The target was a DUF2764 domain-containing protein.

Target sequence: MGEFYPYLIASLPTLHFGMKPPFSFEQFLETCHRLIPEKDFQILRNLPRPENYSEEGRKHRFVERWIKFDTTLRNETARMRAGRRHIEAAPYLRPDTYTGPSLAPVVSAATMSPSLLDGEKVLDETRWKMLDELAIAHYFDLDALITYAYKLLILHRWERIRSADASLLLREALEQEAV

Starting minibinder: MSSDEVIEAIFDYLEDNGDGSPSDLIRFAKENGITAEDAFLAKDLIRDWPDDDLIVAIAKSRSRR

The two are predicted to dock like this:
Amino acid sequence: MGEFYPYLIASLPTLHFGMKPPFSFEQFLETCHRLIPEKDFQILRNLPRPENYSEEGRKHRFVERWIKFDTTLRNETARMRAGRRHIEAAPYLRPDTYTGPSLAPVVSAATMSPSLLDGEKVLDETRWKMLDELAIAHYFDLDALITYAYKLLILHRWERIRSADASLLLREALEQEAV
Amino acid sequence: MSSDEVIEAIFDYLEDNGDGSPSDLIRFAKENGITAEDAFLAKDLIRDWPDDDLIVAIAKSRSRR
Repeated sequence: MGEFYPYLIASLPTLHFGMKPPFSFEQFLETCHRLIPEKDFQILRNLPRPENYSEEGRKHRFVERWIKFDTTLRNETARMRAGRRHIEAAPYLRPDTYTGPSLAPVVSAATMSPSLLDGEKVLDETRWKMLDELAIAHYFDLDALITYAYKLLILHRWERIRSADASLLLREALEQEAV
Repeated sequence: MSSDEVIEAIFDYLEDNGDGSPSDLIRFAKENGITAEDAFLAKDLIRDWPDDDLIVAIAKSRSRR
């Protein structure tokens, strides 16, 4: 049995898909660093991102379950895109040991979306739902913090997309004032 | 323009121009019938949190030649 962090987790704002992130990922890590043991903090600080899912080293069991899911979701996306272009998908698939329900239907819905943005939103909503499913029966433990961390990363991804558009509007407003 | 074509177009733009300014990317996107949000998402997929999908890999392979 690992440690439990009820006061830390109860103090964190509830996350909903589509909301503005309540703080930076670095601020989340700083808060956790003060309140959890160093060994658990290092797991949070070093959470794998897609570019390093395959790196060597033993990963925390909850993180491995997440990587298996997300690798399969990405493999299915590659399969759908390859099929549309009549290209063999195999060179672009990563090894995958996922044993859950097929992800092909949700990936098909995403790739058939009217825009890149709408399709990626379907995929990230699916990721969010899987994080909720993986976290079932994980109350106030490190797995709950890992879930929170990955959700926060999703929120910051969408904030970056929205903020870039806002930055353009601000720049255009400043240029008009200079005239 | 399909989502795959958006990713390819933004990849080619970034290879030719680097990251550039956000307004230069938006101008390119507008000229090619691509929304601002799709352009920035495509850049995010290519740069910061790639989806590791086939289209990004093909675009990267083409640019190495």

All structures and binding effects described here were computed, not measured.

## Step 1: Asp4 and Asp52

The complex with Asp4 to Asn and Asp52 to Val was predicted to be far looser than the starting one. Asp4, in binder helix 1, had grazed target Arg81 and Arg85, while Asp52, in helix 4, had grazed target Tyr92 and Arg94. The variant could not be placed reliably. Removing two negative charges near arginines may have hurt, and the start remained the working design.

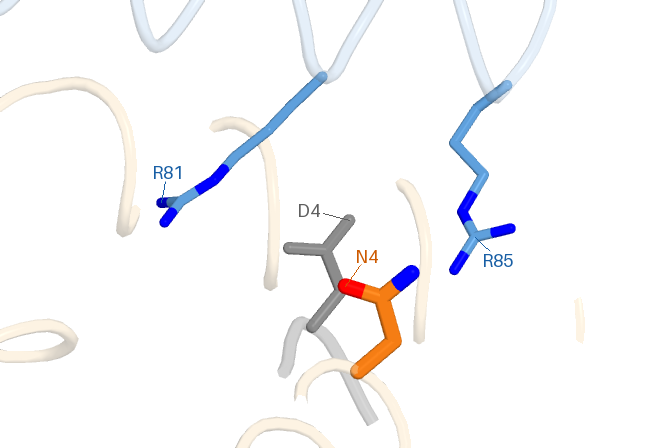
Asp4 to Asn, with the old side chain gray, the new one orange, and target Arg81 and Arg85 blue. These views use one predicted model apiece and draw its polar contacts as dashes; a bond that most other predictions lack is treated as absent in the text.

## Step 2: Ser3 and Leu41

My read on Ser3 to Ile with Leu41 to Tyr: a large predicted loss in affinity, so neither was kept. Ser3 had hydrogen-bonded to the backbone of target Leu116, and Leu41, in helix 3, had nestled among target Leu116, Leu117, Glu120 and Ile161. No trustworthy pose emerged. Isoleucine lacks serine's hydroxyl, and tyrosine may have been too bulky.

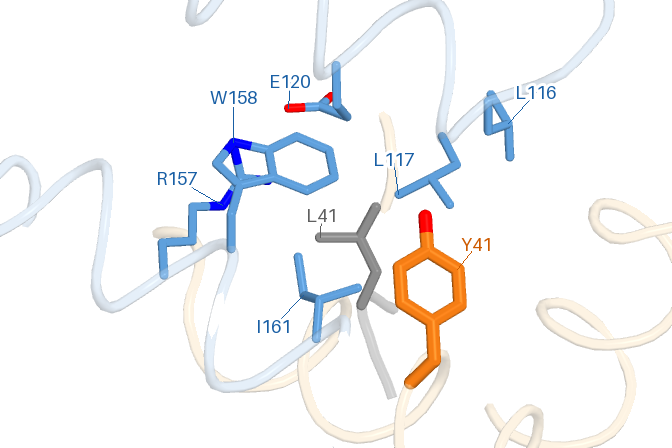
Leu41 to Tyr beside target Leu116, Leu117, Glu120 and Ile161.

## Step 3: Asp53, Leu54 and Ile55

The variant with Asp53 to Ser, Leu54 to Ala and Ile55 to Thr was a better predicted binder and became the working design. Asp53 had lacked a steady partner, but in the shifted pose Ser53 lay against target Thr77, Ala78 and Arg81. Ala54 gave up leucine's contacts with target Ala82 and Tyr92, while Thr55 swapped target Arg81 for Tyr92. Smaller side chains perhaps let helix 4 settle better, though no single mutation could be credited.

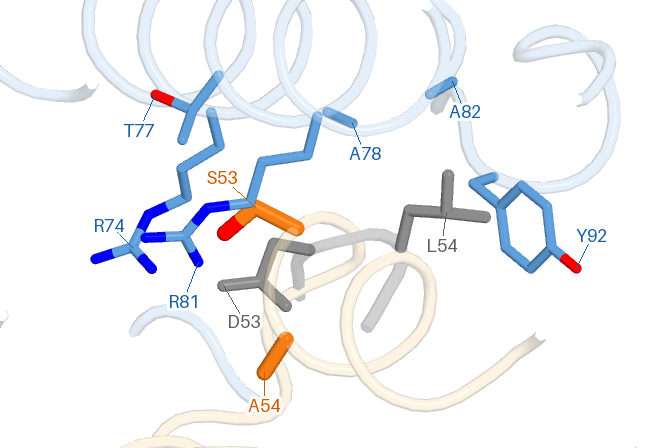
Asp53 to Ser and Leu54 to Ala near target Thr77, Ala78, Arg81, Ala82 and Tyr92.

## Step 4: Ser2 and Ser53

With Ser2 to Asp and Ser53 to Lys, computed affinity trailed the working design's, and both were dropped. Position 2 had no steady contact either way. Lys53 lost serine's packing and only brushed target Tyr92, and salt bridges from Asp4 and Asp52 to target Arg81 and Arg94 broke. Lysine was plausibly too long, and unwelcome near an arginine.

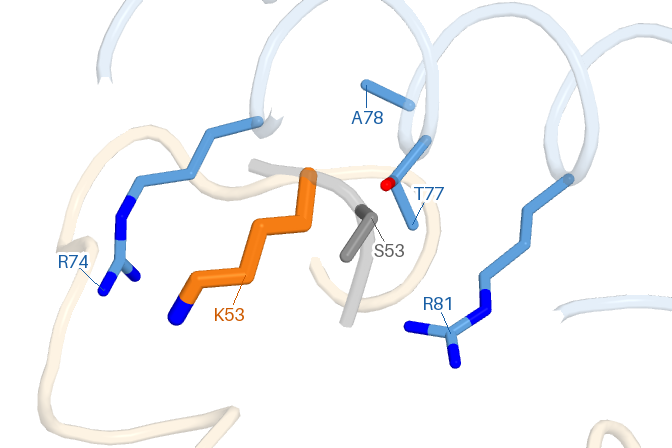
Ser53 to Lys beside target Arg74, Thr77, Ala78 and Arg81.

## Step 5: Asp4 and Ser53

In the model, Asp4 to Gln with Ser53 to Gln appeared to compromise binding, so the working design stood. Gln4 traded salt bridges with target Arg81 and Arg84 for packing and a backbone hydrogen bond at Arg81. Gln53 found no lasting contact. Either the lost charge or the lost packing could have been responsible.

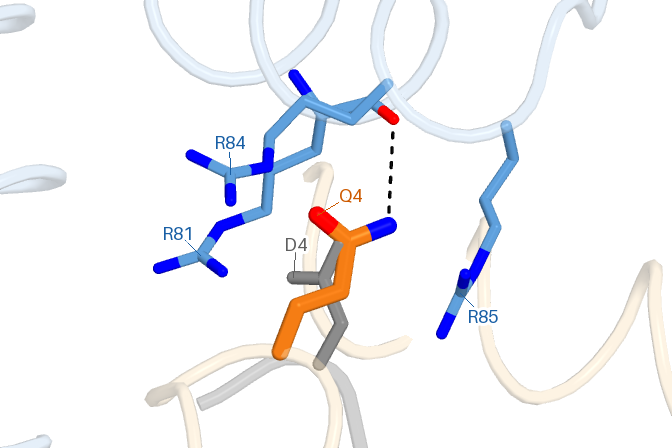
Asp4 to Gln near target Arg81, Arg84 and Arg85.

## Step 6: Pro50 and Ser53

The complex bearing Pro50 to Val and Ser53 to Asn was expected to be far looser, and the pair was discarded. Binder Pro50 had rested on target Glu51, and Ser53 on target Thr77, Ala78 and Arg81. The variant's pose was too uncertain to interpret. Proline may have helped start helix 4, and asparagine may have crowded serine's spot.

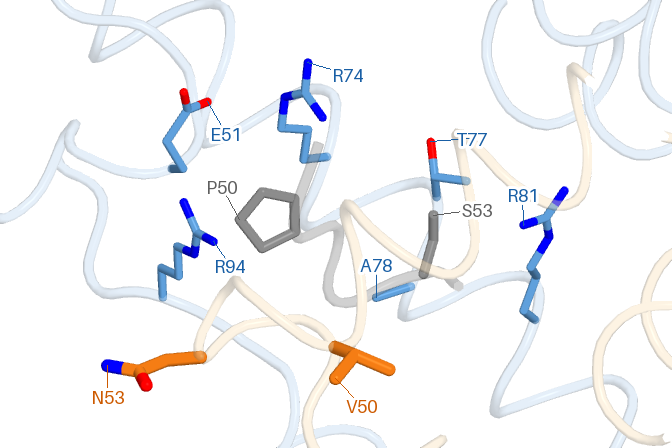
Ser53 to Asn and Pro50 to Val, overlaid on the earlier pose, near target Glu51, Thr77, Ala78 and Arg81.

## Step 7: Leu41 and Leu45

My take on Leu41 to Ile with Leu45 to Tyr: no real difference in predicted affinity, so neither was adopted. Ile41 kept leucine's partners. Tyr45 still touched target Leu116, reached Arg81 and hydrogen-bonded to Glu120. However, the binder shifted and its Asp44 lost a salt bridge to target Arg160, so gains and losses may have cancelled.

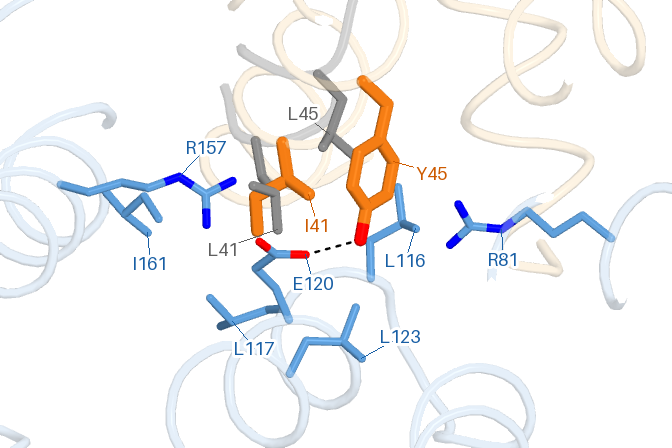
Leu41 to Ile and Leu45 to Tyr near target Arg81, Leu116, Leu117, Glu120 and Ile161.

## Step 8: Glu37 and Pro50

The variant with Glu37 to Ile and Pro50 to Glu was modelled as a far worse binder and was set aside. In helix 3, Ile37 kept target Leu117 but exchanged Ile161 for Asp165, a poor partner for a greasy side chain. Glu50 lost proline's contact with target Glu51, possibly through charge repulsion.

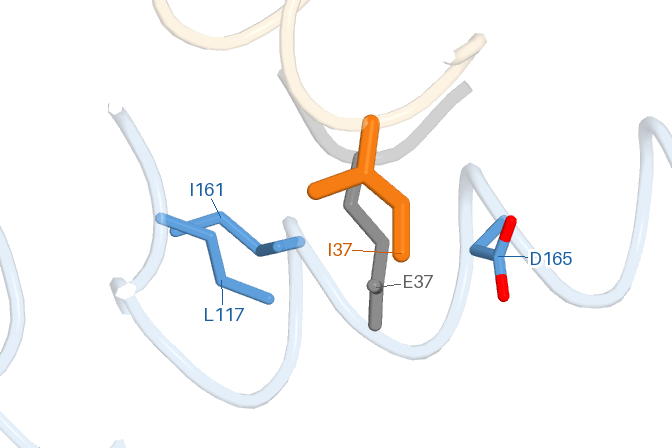
Glu37 to Ile beside target Leu117, Ile161 and Asp165.

## Step 9: Ala36 and Asp44

With Ala36 to Glu and Asp44 to Thr, both in helix 3, predicted affinity fell far short of the working design's, and neither stayed. No dependable pose was found. Threonine could not replace Asp44's salt bridges to target Arg157 and Arg160, and Glu36 may have repelled target Asp165, which alanine had only skimmed.

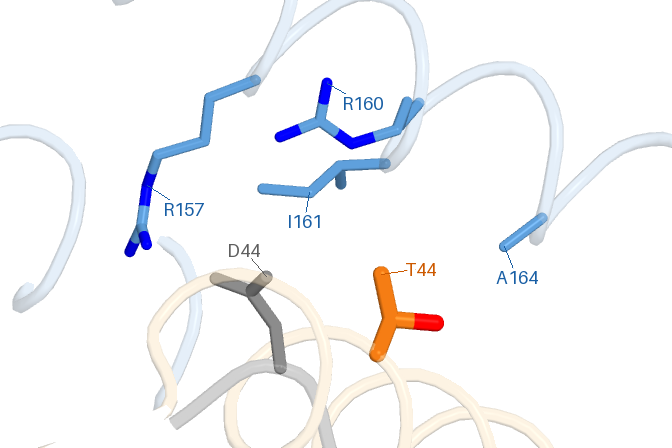
Asp44 to Thr near target Arg157 and Arg160.

## Step 10: Glu8 and Phe40

By the calculations, Glu8 to Gln with Phe40 to Asn appeared to weaken binding severely, and both were rejected. Gln8 turned a faint contact with target Arg85 into a hydrogen bond. Asn40, however, hardly reached target Ala164 and Leu168, where phenylalanine had packed, and binder Leu41 lost target Ile161. A small polar residue probably suited this hydrophobic patch poorly.

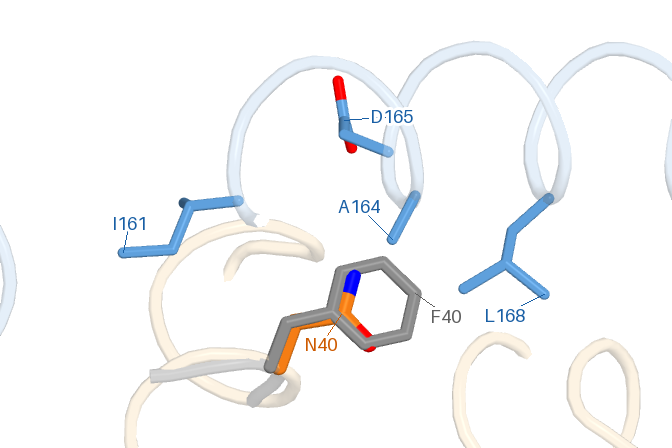
Phe40 to Asn beside target Ile161, Ala164, Asp165 and Leu168.

## Step 11: Phe40 and Asp51

The complex carrying Phe40 to Ile and Asp51 to Glu was predicted to be tighter, making this the working design. Asp51 had paired with target Arg74 but sat near the like-charged Glu120. In the shifted pose, binder Glu51 lay against target Tyr92 and salt-bridged Arg94, while binder Trp49 gained target Tyr53. Ile40 made only light contact. The longer acid's new surroundings may have helped, but the mutations were never separated.

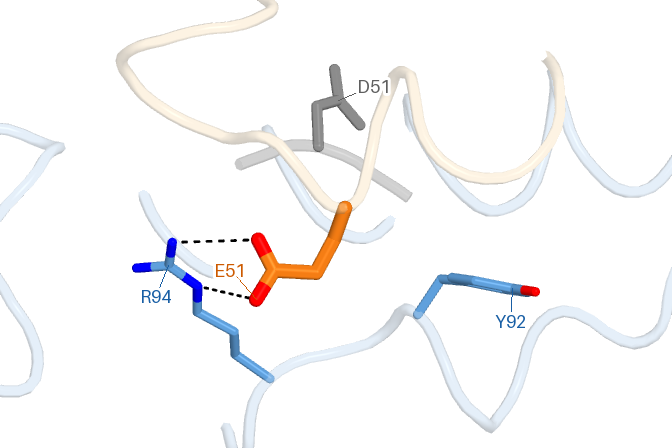
Asp51 to Glu near target Tyr92 and Arg94, with the old binder overlaid on the new pose.

## Step 12: Ser23 and Thr55

My read on Ser23 to Glu with Thr55 to Ile: a predicted gain in affinity, and both were carried forward. Ser23, in helix 2, had made no steady contact, whereas Glu23 leaned on target Leu168 and salt-bridged Arg171. Ile55, the original residue restored, kept target Ala82 and Tyr92 and traded Ile87 for Ala78. Both the new charge pair and the nonpolar packing could have contributed.

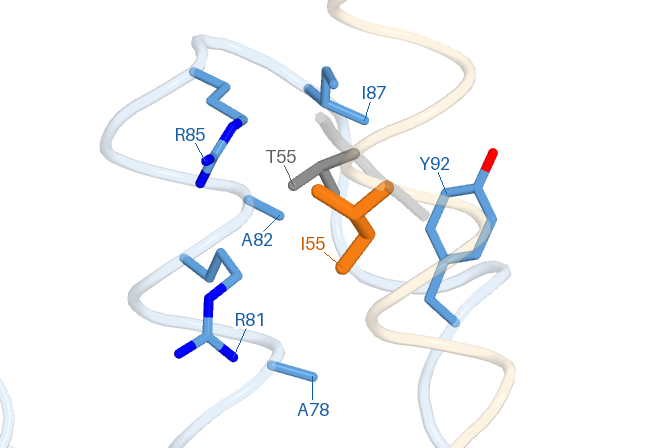
Thr55 to Ile among target Ala78, Ala82, Ile87 and Tyr92.

## Step 13: Glu8 and Glu23

The variant with Glu8 to Ile and Glu23 to Asn was a worse predicted binder than the working design, which stayed. Ile8 lost the salt bridge to target Arg85. Asn23 still touched target Arg171 but could not pair with its charge, and binder Ser21 and Asp24 let go of that arginine too. This suggested that one or both acids mattered.

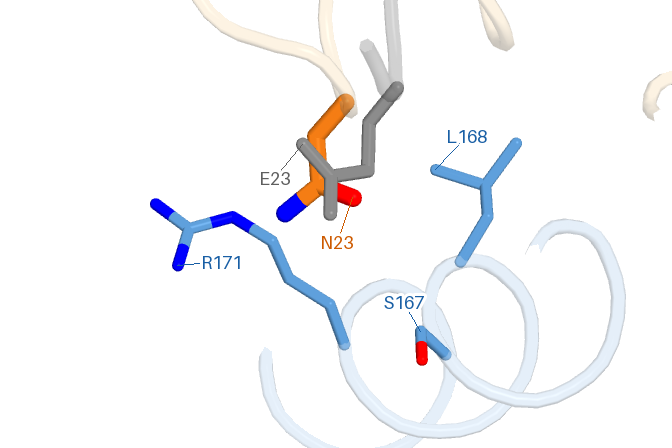
Glu23 to Asn beside target Ser167, Leu168 and Arg171.

## Step 14: Ile26 and Asp48

With Ile26 to Lys and Asp48 to Asn, modelled affinity lagged far behind, so neither was retained. Ile26, in helix 2, had covered target Ala164 and Leu168, whereas lysine made only glancing contact, and several links to target Arg171 disappeared. Asn48 eased off target Pro50. A charge on the hydrophobic patch was a plausible cause.

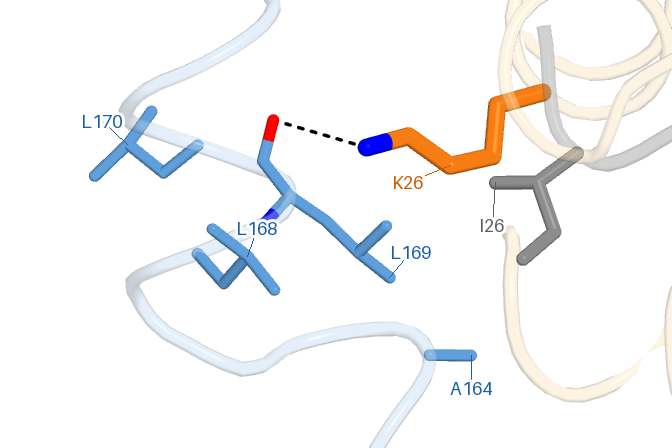
Ile26 to Lys near target Ala164, Leu168 and Leu169.

## Step 15: Glu51 and Arg62

Going by the prediction, Glu51 to Met with Arg62 to Gln appeared to damage binding badly, leaving the working design unchanged. Met51 lost the salt bridge to target Arg94 and scarcely met Tyr92. Gln62, further along helix 4, packed more closely against target Ile87 than arginine had, apparently without compensating.

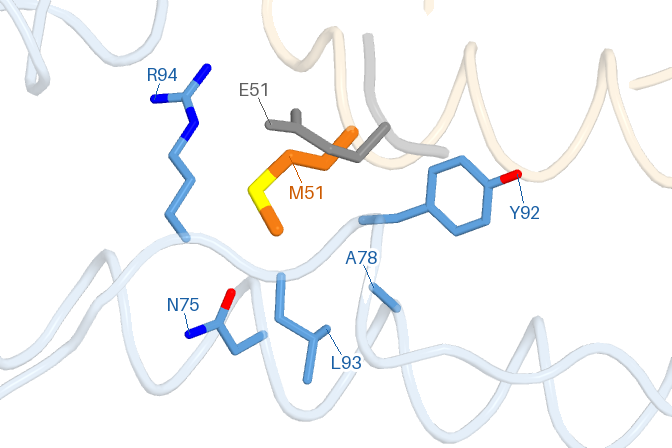
Glu51 to Met near target Ala78, Tyr92 and Arg94.

## What the predictions favored

The best design came from step 12 and was predicted to bind far better than the start, with a confidently modelled interface. It carried Ser23 to Glu, Phe40 to Ile, Asp51 to Glu, Asp53 to Ser and Leu54 to Ala.

Final sequence: MSSDEVIEAIFDYLEDNGDGSPEDLIRFAKENGITAEDAILAKDLIRDWPEDSAIVAIAKSRSRR

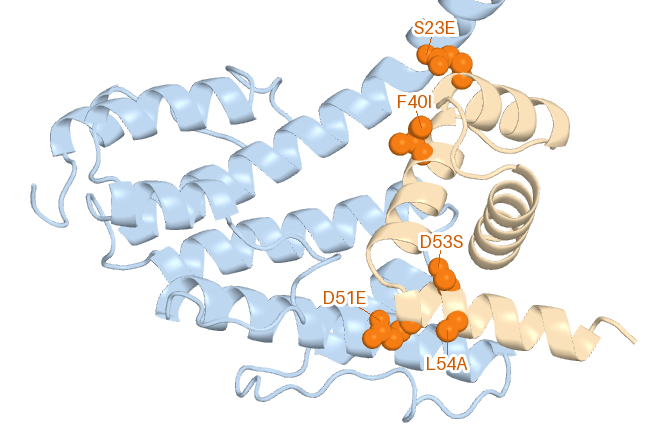
The final complex, with the target pale blue, the binder pale orange and side chains differing from the start as orange spheres.

The predictions favored binder acids facing the target's arginines: Asp4 and Glu8 at Arg85, Glu23 and Asp24 at Arg171, Asp44 at Arg157 and Arg160, Glu51 at Arg94, and Asp52 at Arg81. They also favored nonpolar packing, with Ile26 on target Ala164 and Leu168, leucine or isoleucine at 41 on target Leu117 and Ile161, Trp49 on target Pro50 and Tyr53, and Ile55 on target Ala78, Ala82 and Tyr92.

Because mutations always came in groups, the lessons for single positions remained inferences. With that caveat, the predictions argued against neutralizing the acids, putting polar residues at binder positions 26 or 40, placing an aromatic ring at 41, replacing binder Pro50, or using anything larger than serine at 53.